The target is a glycosyl transferase family 1 domain-containing protein from Lachnospiraceae, possibly just one domain of it: MKWYRNLYVSNSIGDKANRIKWKINHNAGTISVYVIAFASNSQNLLDIIPAWELMQKSYPKKQMKIIGLAKGYEDALELVRTIIDETYQHTGDVDVWKYLKEERRRMA

The binder starts as this 118-residue nanobody: EVQLVESGGGLVQPGGSLTLSCAASGSDLSLYIVAWYRQAPGKKRELVAGITTYGTTKYADSVKGRFTISRDNAKNSVYLQMNSLRAEDTAVYYCAVFHILQPGKQHWGQGTLVTVSS

Here is the predicted structure of the unmutated complex.
Amino acid sequence: MKWYRNLYVSNSIGDKANRIKWKINHNAGTISVYVIAFASNSQNLLDIIPAWELMQKSYPKKQMKIIGLAKGYEDALELVRTIIDETYQHTGDVDVWKYLKEERRRMA
Amino acid sequence: EVQLVESGGGLVQPGGSLTLSCAASGSDLSLYIVAWYRQAPGKKRELVAGITTYGTTKYADSVKGRFTISRDNAKNSVYLQMNSLRAEDTAVYYCAVFHILQPGKQHWGQGTLVTVSS
């Protein structure tokens, strides 16, 4: 499980992002937290996954790439809107992976 | 789920103008990227114009400066203003919508025919 260095964080998470990230990485409980990750199948682009689902030891998270963190499902949707719009604005496409890879190189 | 109805197609002379409309029902377009595609007989379907949920636009090179996409979320509709039409613009025009979570799961209208001929 990998976290994007420039994680998209909803306002409802605010300055608690590092604590919540630590809790998820150590399978500690969180309430109403959702991650935004690249989808595991080829038909979806992004998944919104409740953090409690990731905390199950049997959950297949080895290849998971997390790009966003939100509290509440509605805030997770708004975060996805922002990610997709930003990607389209800069690339003219919805290829979020390509955009984020290019952004990391530009900000290095 | 979302249903789309295109309208505004017809016969127009070269150099003329048309406005295409795409009206959505069953779902709020505010969570959808909307695009216009066209397909001429015997050709591949091609992107014409797209518009994001926040209004950022993209155009095919062949239509830049002649076509304008816009959206009106209050009317749950998207428009394509087509100016300076050419014979090469003759095609069936399709409205397509892409939900921001599942842009690979596309919804398409049935199309509206645009014929540019003298």
């Amino acid at each position: 499980m990998k976290w994007y260095r420039n994680l998209y964080v909803s306002n409802s998470i605010g300055d608690k992002a590092n604590r919540i990230k630590w809790k998820i990485n150590h399978n500690a409980g969180t309430i109403s937290v959702y991650v935004i990750a690249f989808a595991s199948n080829s038909q979806n682009l992004l998944d919104i996954i409740p953090a409690w689902e990731l905390m199950q030891k049997s959950y297949p998270k080895k290849q998971m790439k997390i790009i966003g963190l939100a509290k509440g499902y509605e805030d997770a949707l708004e975060l996805v809107r922002t990610i997709i719009d930003e990607t389209y604005q800069h690339t003219g496409d919805v290829d979020v992976w390509k955009y984020l890879k290019e952004e990391r190189r530009r900000m290095a | 789920e979302v249903q789309l109805v295109e309208s505004g197609g017809g016969l127009v002379q070269p150099g003329g103008s048309l406005t295409l409309s795409c009206a959505a029902s069953g779902s709020d377009l505010s969570l959808y990227i909307v695009a216009w595609y066209r397909q001429a007989p015997g050709k591949k379907r091609e992107l014409v114009a797209g518009i994001t949920t926040y209004g950022t636009t993209k155009y095919a090179d062949s239509v830049k400066g002649r076509f304008t996409i816009s959206r009106d979320n209050a009317k749950n509709s998207v428009y394509l203003q087509m100016n300076s039409l050419r014979a090469e613009d003759t095609a069936v025009y399709y409205c397509a919508v892409f939900h921001i979570l599942q842009p690979g799961k596309q919804h398409w209208g049935q199309g509206t025919l645009v014929t540019v001929s003298s």

The site on the target includes a helical face from Leu77 to Gln89, the stretch that follows through Val96, and a loop and strand from Asn44 to Ile48. Numbering is sequential along each chain and follows no antibody scheme. Every structure and binding verdict here comes from computation rather than experiment. Each candidate alters the incumbent, the best binder so far.

Problem: Does Ile100Glu make this nanobody a weaker binder?

Solution: Yes, far weaker, by prediction. Ile100, in CDR3, rests against target Val80, Arg81 and Ile84, whereas the glutamate candidate finds no reliable pose. Burying a charge against this largely nonpolar patch is probably costly.

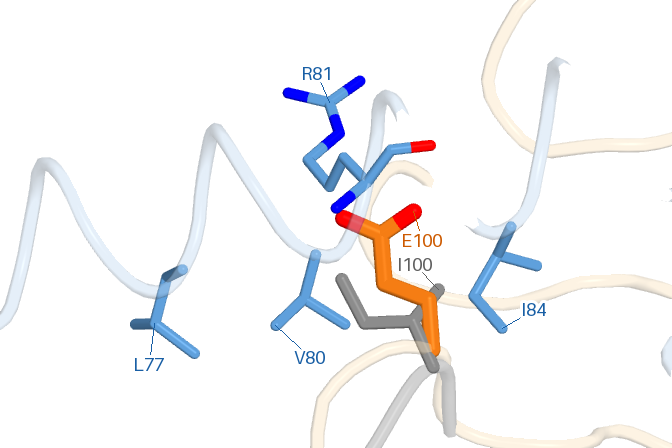
Ile100Glu near target Val80, Arg81 and Ile84, with the old side chain gray, the new one orange and target residues blue. Each close-up shows one of several predicted models, with close polar atoms joined by dashes; the text counts only contacts that most of the models share.

Problem: Do Gly50Arg, Pro103Gly and Lys105Glu together leave the target bound more firmly?

Solution: No, less firmly in the model, with no dependable pose. In the incumbent, Pro103 lies against target Leu45 and Val94, while Gly50 and Lys105 graze target Tyr88 and Gln43, respectively. We cannot assign blame among the substitutions.

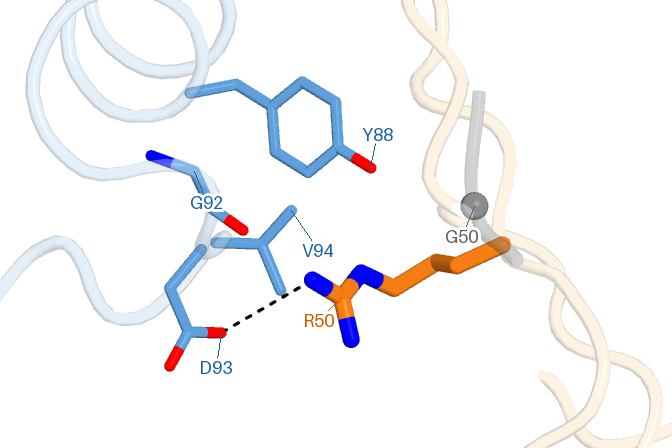
Gly50Arg near target Tyr88, Gly92 and Val94.

Problem: Where does Tyr54Asn stand relative to the incumbent?

Solution: Behind it in predicted binding. The CDR2 tyrosine leans on target Arg81 and Asp85, and with asparagine the placement becomes uncertain. A small polar side chain may cover that helical surface poorly.

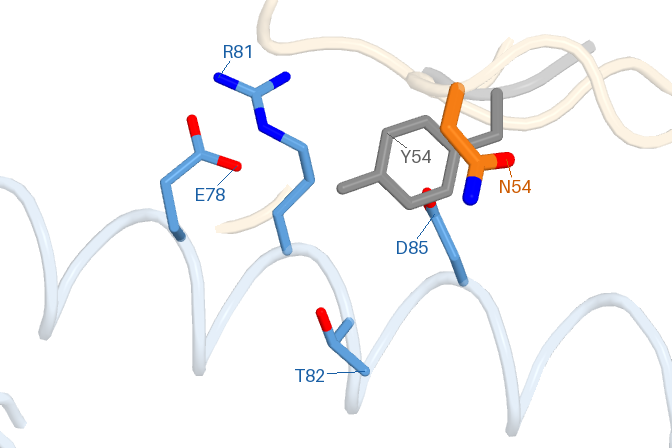
Tyr54Asn near target Arg81 and Asp85.

Problem: Does Lys58Thr weaken binding?

Solution: No, predicted binding is about unchanged, and lysine stays. Lys58, in CDR2, touches target Tyr88 and hydrogen-bonds to the backbone of target Gly92. Threonine bonds to Tyr88 instead while CDR3 contacts shift, apparently an even trade.

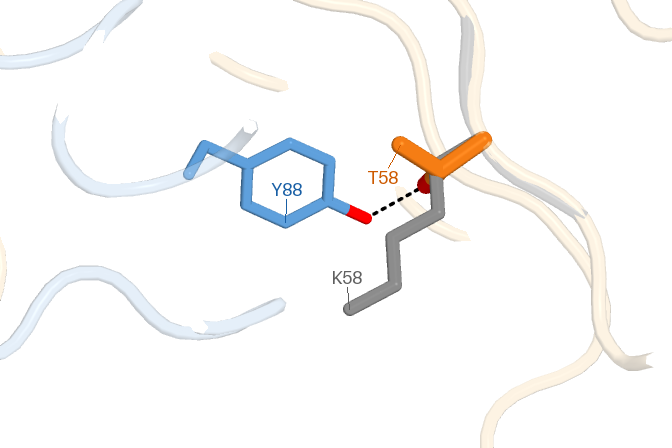
Lys58Thr beside target Tyr88.

Problem: Is the target held more firmly with Ile100Arg?

Solution: No, far less firmly, the model says. Isoleucine's fit against target Val80, Arg81 and Ile84 gives way to an unresolved pose. Since both charges fail, this spot probably needs a hydrophobic side chain.

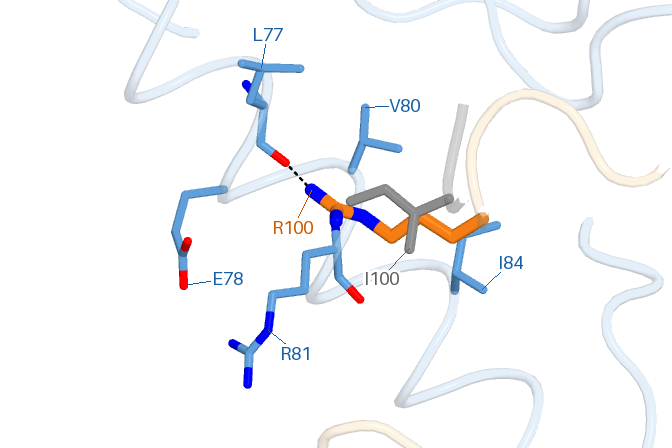
Ile100Arg near target Val80, Arg81 and Ile84.

Problem: Where would you place Lys58Phe against the incumbent?

Solution: Behind it, as computed, and without a trustworthy pose. Phenylalanine's ring cannot hydrogen-bond to target Gly92 as lysine does, or to target Tyr88 as threonine does, which may explain the loss.

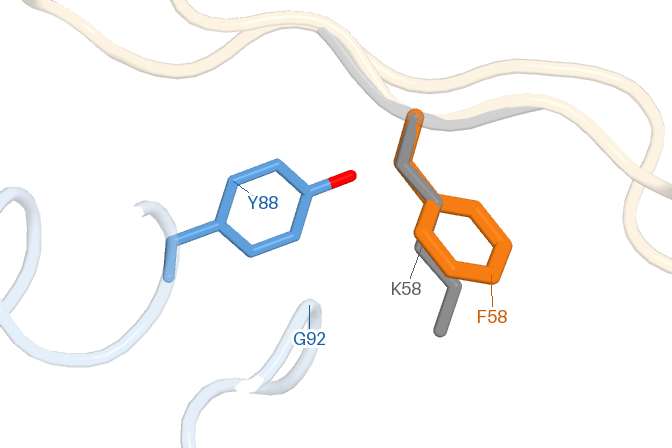
Lys58Phe near target Tyr88 and Gly92.

Problem: Does Tyr54Leu make a weaker binder?

Solution: No, a stronger one by prediction, and it becomes the incumbent. Leucine keeps tyrosine's contacts with target Arg81 and Asp85, though binder Ile100 loses Arg81. The contacts leave the gain unexplained, but perhaps leucine offers nonpolar surface that asparagine lacks, without tyrosine's bulk.

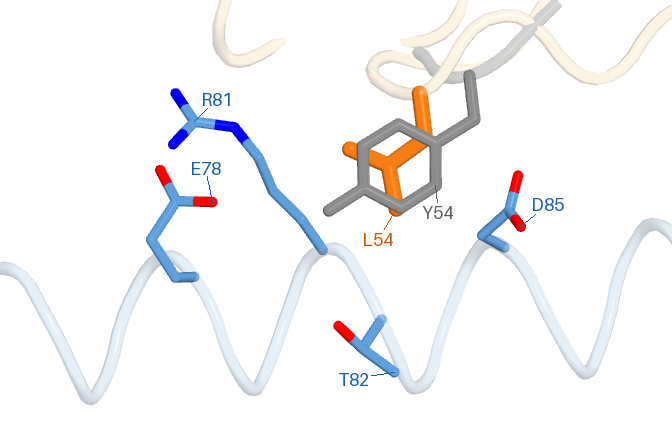
Tyr54Leu against target Arg81 and Asp85.

Problem: Does Phe98Glu leave the target more firmly bound?

Solution: Yes, far more firmly in the model, and we carry it forward. In CDR3, Phe98 has no steady target contact, and glutamate only brushes target Val94. Elsewhere, binder Thr56 gains target Tyr88 and binder Pro103 gains target Ile84, while binder Thr53 loses target Arg81. The benefit may be indirect, through a resettling of the loops.

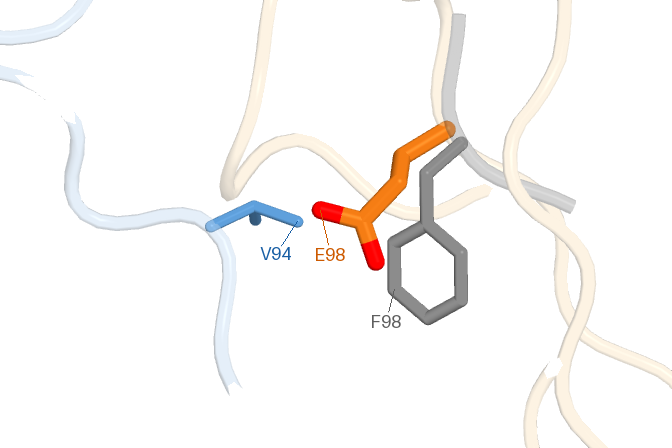
Phe98Glu near target Val94.

Problem: Where does a candidate combining Ser30Gly, Leu31Phe and Leu101Ile stand?

Solution: Far behind the incumbent in predicted binding. In CDR1, Gly30 keeps the backbone hydrogen bond to target Arg81, and Phe31 settles against target Leu77. In CDR3, Leu101 nestles among target Leu46, Ile48 and Val80 and bonds backbone to backbone with Leu46, whereas isoleucine merely skims them. Its branching near the backbone may spoil that fit, but no candidate isolates this substitution.

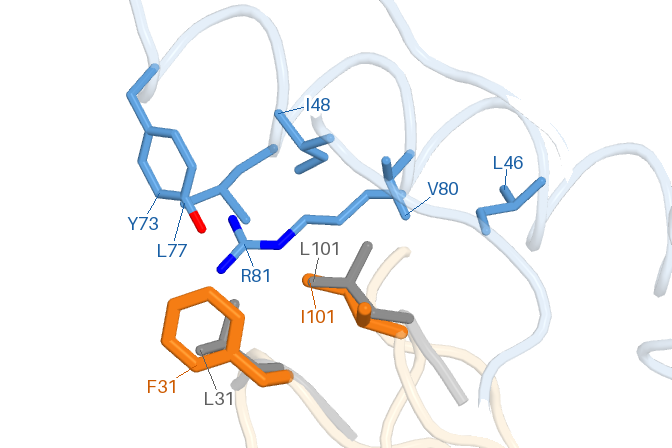
Leu101Ile and Leu31Phe near target Leu46, Ile48, Leu77 and Val80.

Problem: Does Ile33Val weaken the nanobody's hold?

Solution: No, the computed hold is much the same, so the incumbent stays. This CDR1 position trades target Ile84 for target Val94, one hydrophobic partner for another.

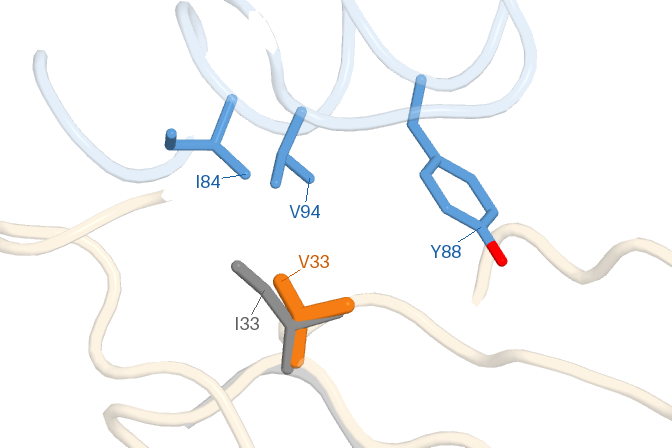
Ile33Val near target Ile84, Tyr88 and Val94.

Problem: Would you expect firmer binding from Ser30Asp?

Solution: It is modelled as about equally firm, and serine stays. Aspartate keeps the backbone hydrogen bond to target Arg81 and adds a salt bridge with it. The cost of stripping water from the charges may offset their attraction.

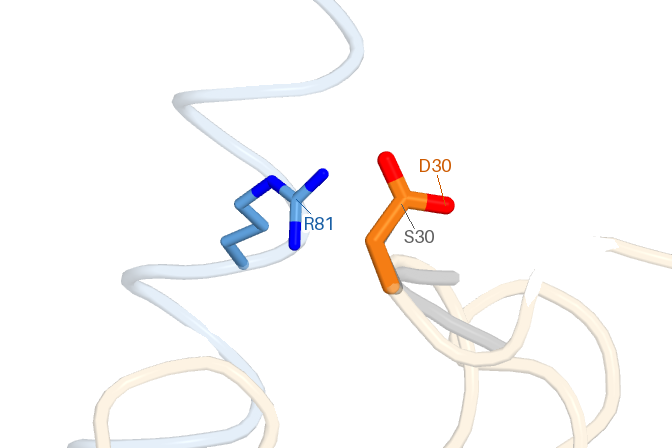
Ser30Asp beside target Arg81.

Problem: How does Asp28Gly compare with the incumbent?

Solution: Roughly level in predicted binding, and it is not kept. Neither residue at this CDR1 position touches the target steadily, so there is presumably little to gain or lose.

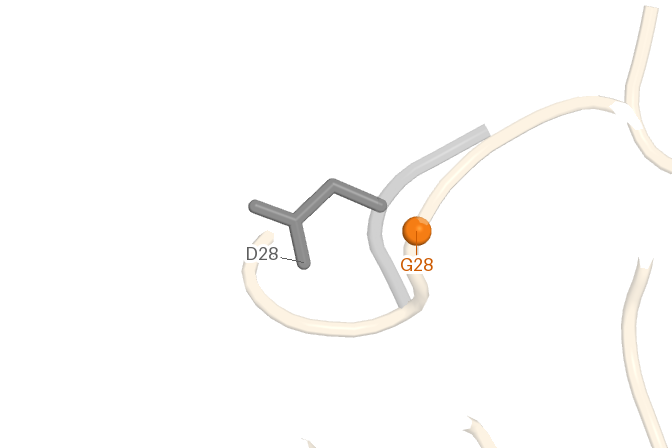
Asp28Gly, with no target residue near enough to draw.

Problem: Does Gly50Gln make the binder weaker?

Solution: Yes, far weaker, as computed. Glycine, in CDR2, scarcely reaches target Tyr88, while glutamine presses against it and forms a hydrogen bond. Yet binder Thr56 and Lys58 lose their packing with target Gln89 and Gly92, respectively, suggesting that the added bulk displaces its neighbours.

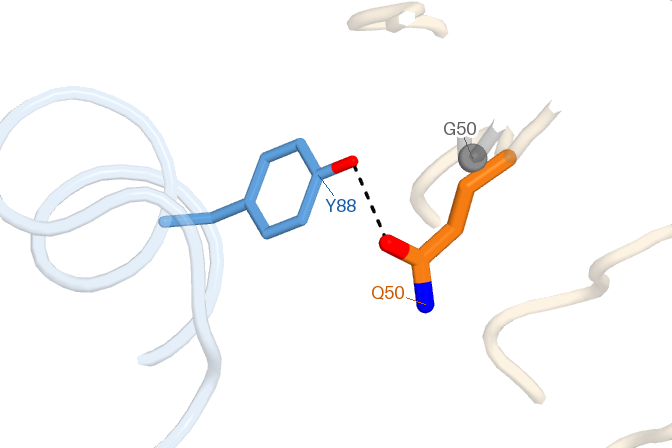
Gly50Gln beside target Tyr88.

Problem: Does Ser30Arg hold the target more firmly?

Solution: No, about as firmly by prediction, so serine remains. Arginine forms salt bridges with target Glu74 and Glu78, but gives up the backbone bond to target Arg81 and brings a like charge near it. These effects plausibly cancel.

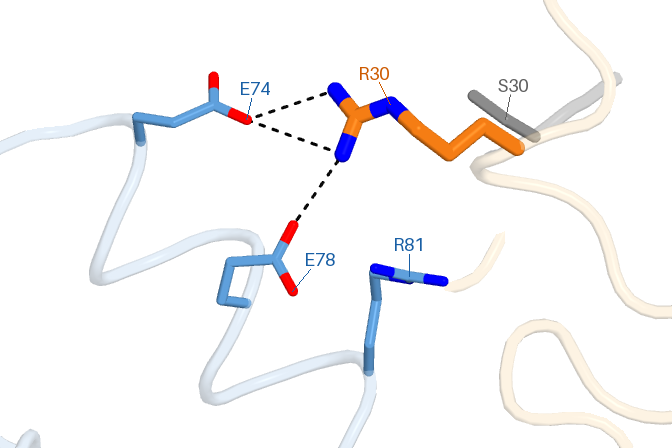
Ser30Arg near target Glu74, Glu78 and Arg81.

Problem: Where do Leu31Ile, Ile33Val and Gln102Asn together place the binder?

Solution: Ahead in predicted binding, making this the incumbent. Ile31 still grazes target Leu77 and Arg81, Val33 moves from target Ile84 to Val94, and Asn102 keeps the contact with target Leu45. Binder Thr52 also gains packing against target Asp85. Ile33Val alone makes little difference, so the gain probably involves the other substitutions or the combination.

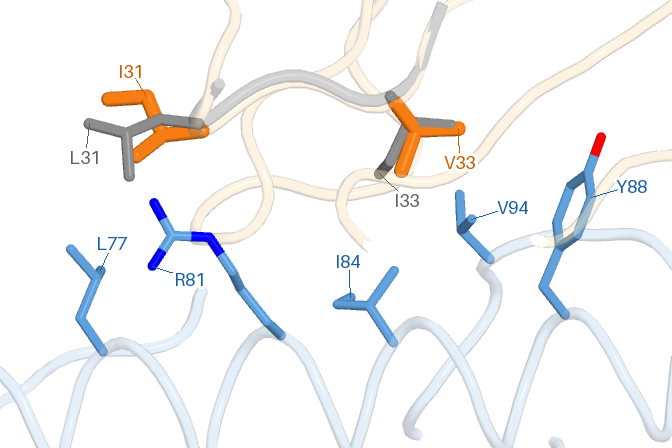
Ile33Val and Leu31Ile near target Leu77, Arg81, Ile84 and Val94.

Problem: Is binding weaker with Gly50Met?

Solution: Yes, much weaker in the model. Methionine lies against target Tyr88, which glycine hardly meets, but binder Lys58 loses both that ring and its hydrogen bond to target Gly92. With polar and nonpolar replacements both failing, size looks like the trouble.

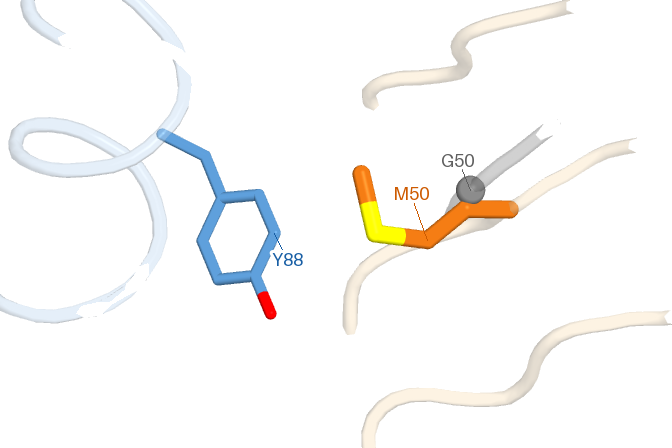
Gly50Met beside target Tyr88.

Problem: Does Thr52His leave the target bound more firmly?

Solution: No, far less firmly by prediction. Thr52, in CDR2, hydrogen-bonds to target Asp85 and fits against it and target Tyr88. Histidine yields no convincing pose, perhaps because its ring is too large to preserve that arrangement.

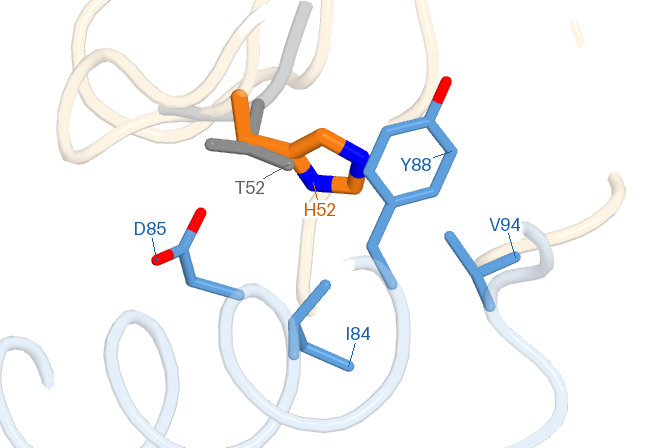
Thr52His near target Ile84, Asp85 and Tyr88.

Problem: Where does Pro103Gln stand against the incumbent?

Solution: Behind it in computed binding. The CDR3 proline contacts target Asn44, Ile84 and Val94. Glutamine keeps Ile84 and Val94, reaches target Leu46 and bonds backbone to backbone with Asn44. These contacts do not explain the decline, though proline's rigidity may help shape the loop.

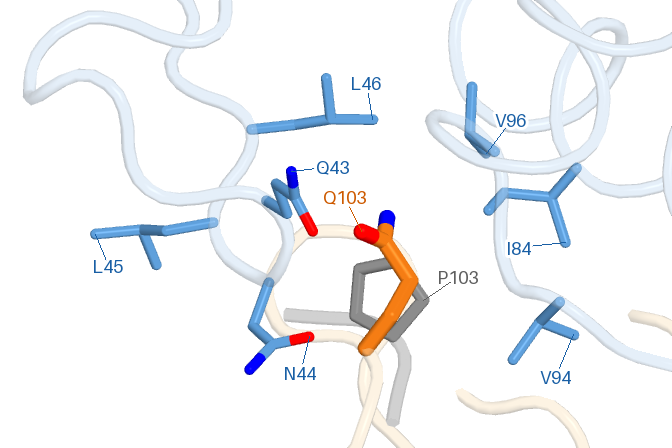
Pro103Gln near target Asn44, Leu46, Ile84 and Val94.

The best design overall carries Leu31Ile, Ile33Val, Tyr54Leu, Phe98Glu and Gln102Asn. Its interface is confidently modelled, and it is predicted to bind far better than the start: EVQLVESGGGLVQPGGSLTLSCAASGSDLSIYVVAWYRQAPGKKRELVAGITTLGTTKYADSVKGRFTISRDNAKNSVYLQMNSLRAEDTAVYYCAVEHILNPGKQHWGQGTLVTVSS

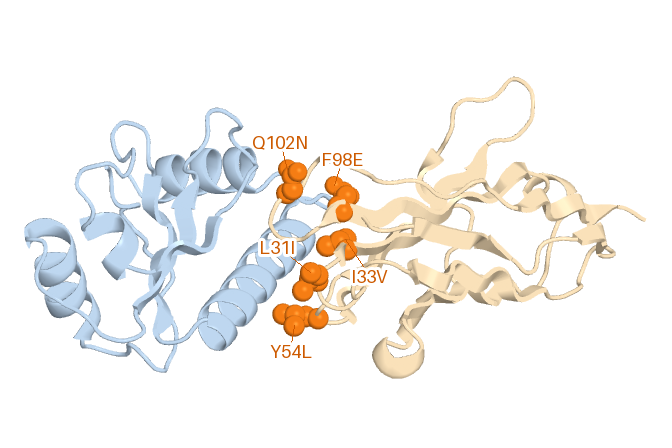
The final complex, with the target pale blue, the binder pale orange and the substituted side chains as orange spheres.

What, then, does this target want? In CDR3, the predictions favor hydrophobic Ile100 against target Val80 and Ile84, Leu101 against target Leu46, Ile48 and Val80, and proline at 103. They strongly prefer glutamate to phenylalanine at 98, despite its slight contact. In CDR2, they favor glycine at 50, a small hydrogen-bonding threonine at 52 facing target Asp85, leucine at 54 on the target helix, and a hydrogen-bond donor at 58 near target Tyr88 and Gly92.

CDR1 appears more forgiving, tolerating the single substitutions tried at 28, 30 and 33. The predictions argue against charge at binder position 100, bulk at 50 or 52, asparagine at 54 and phenylalanine at 58. They also suggest judging every new contact by what its neighbours lose.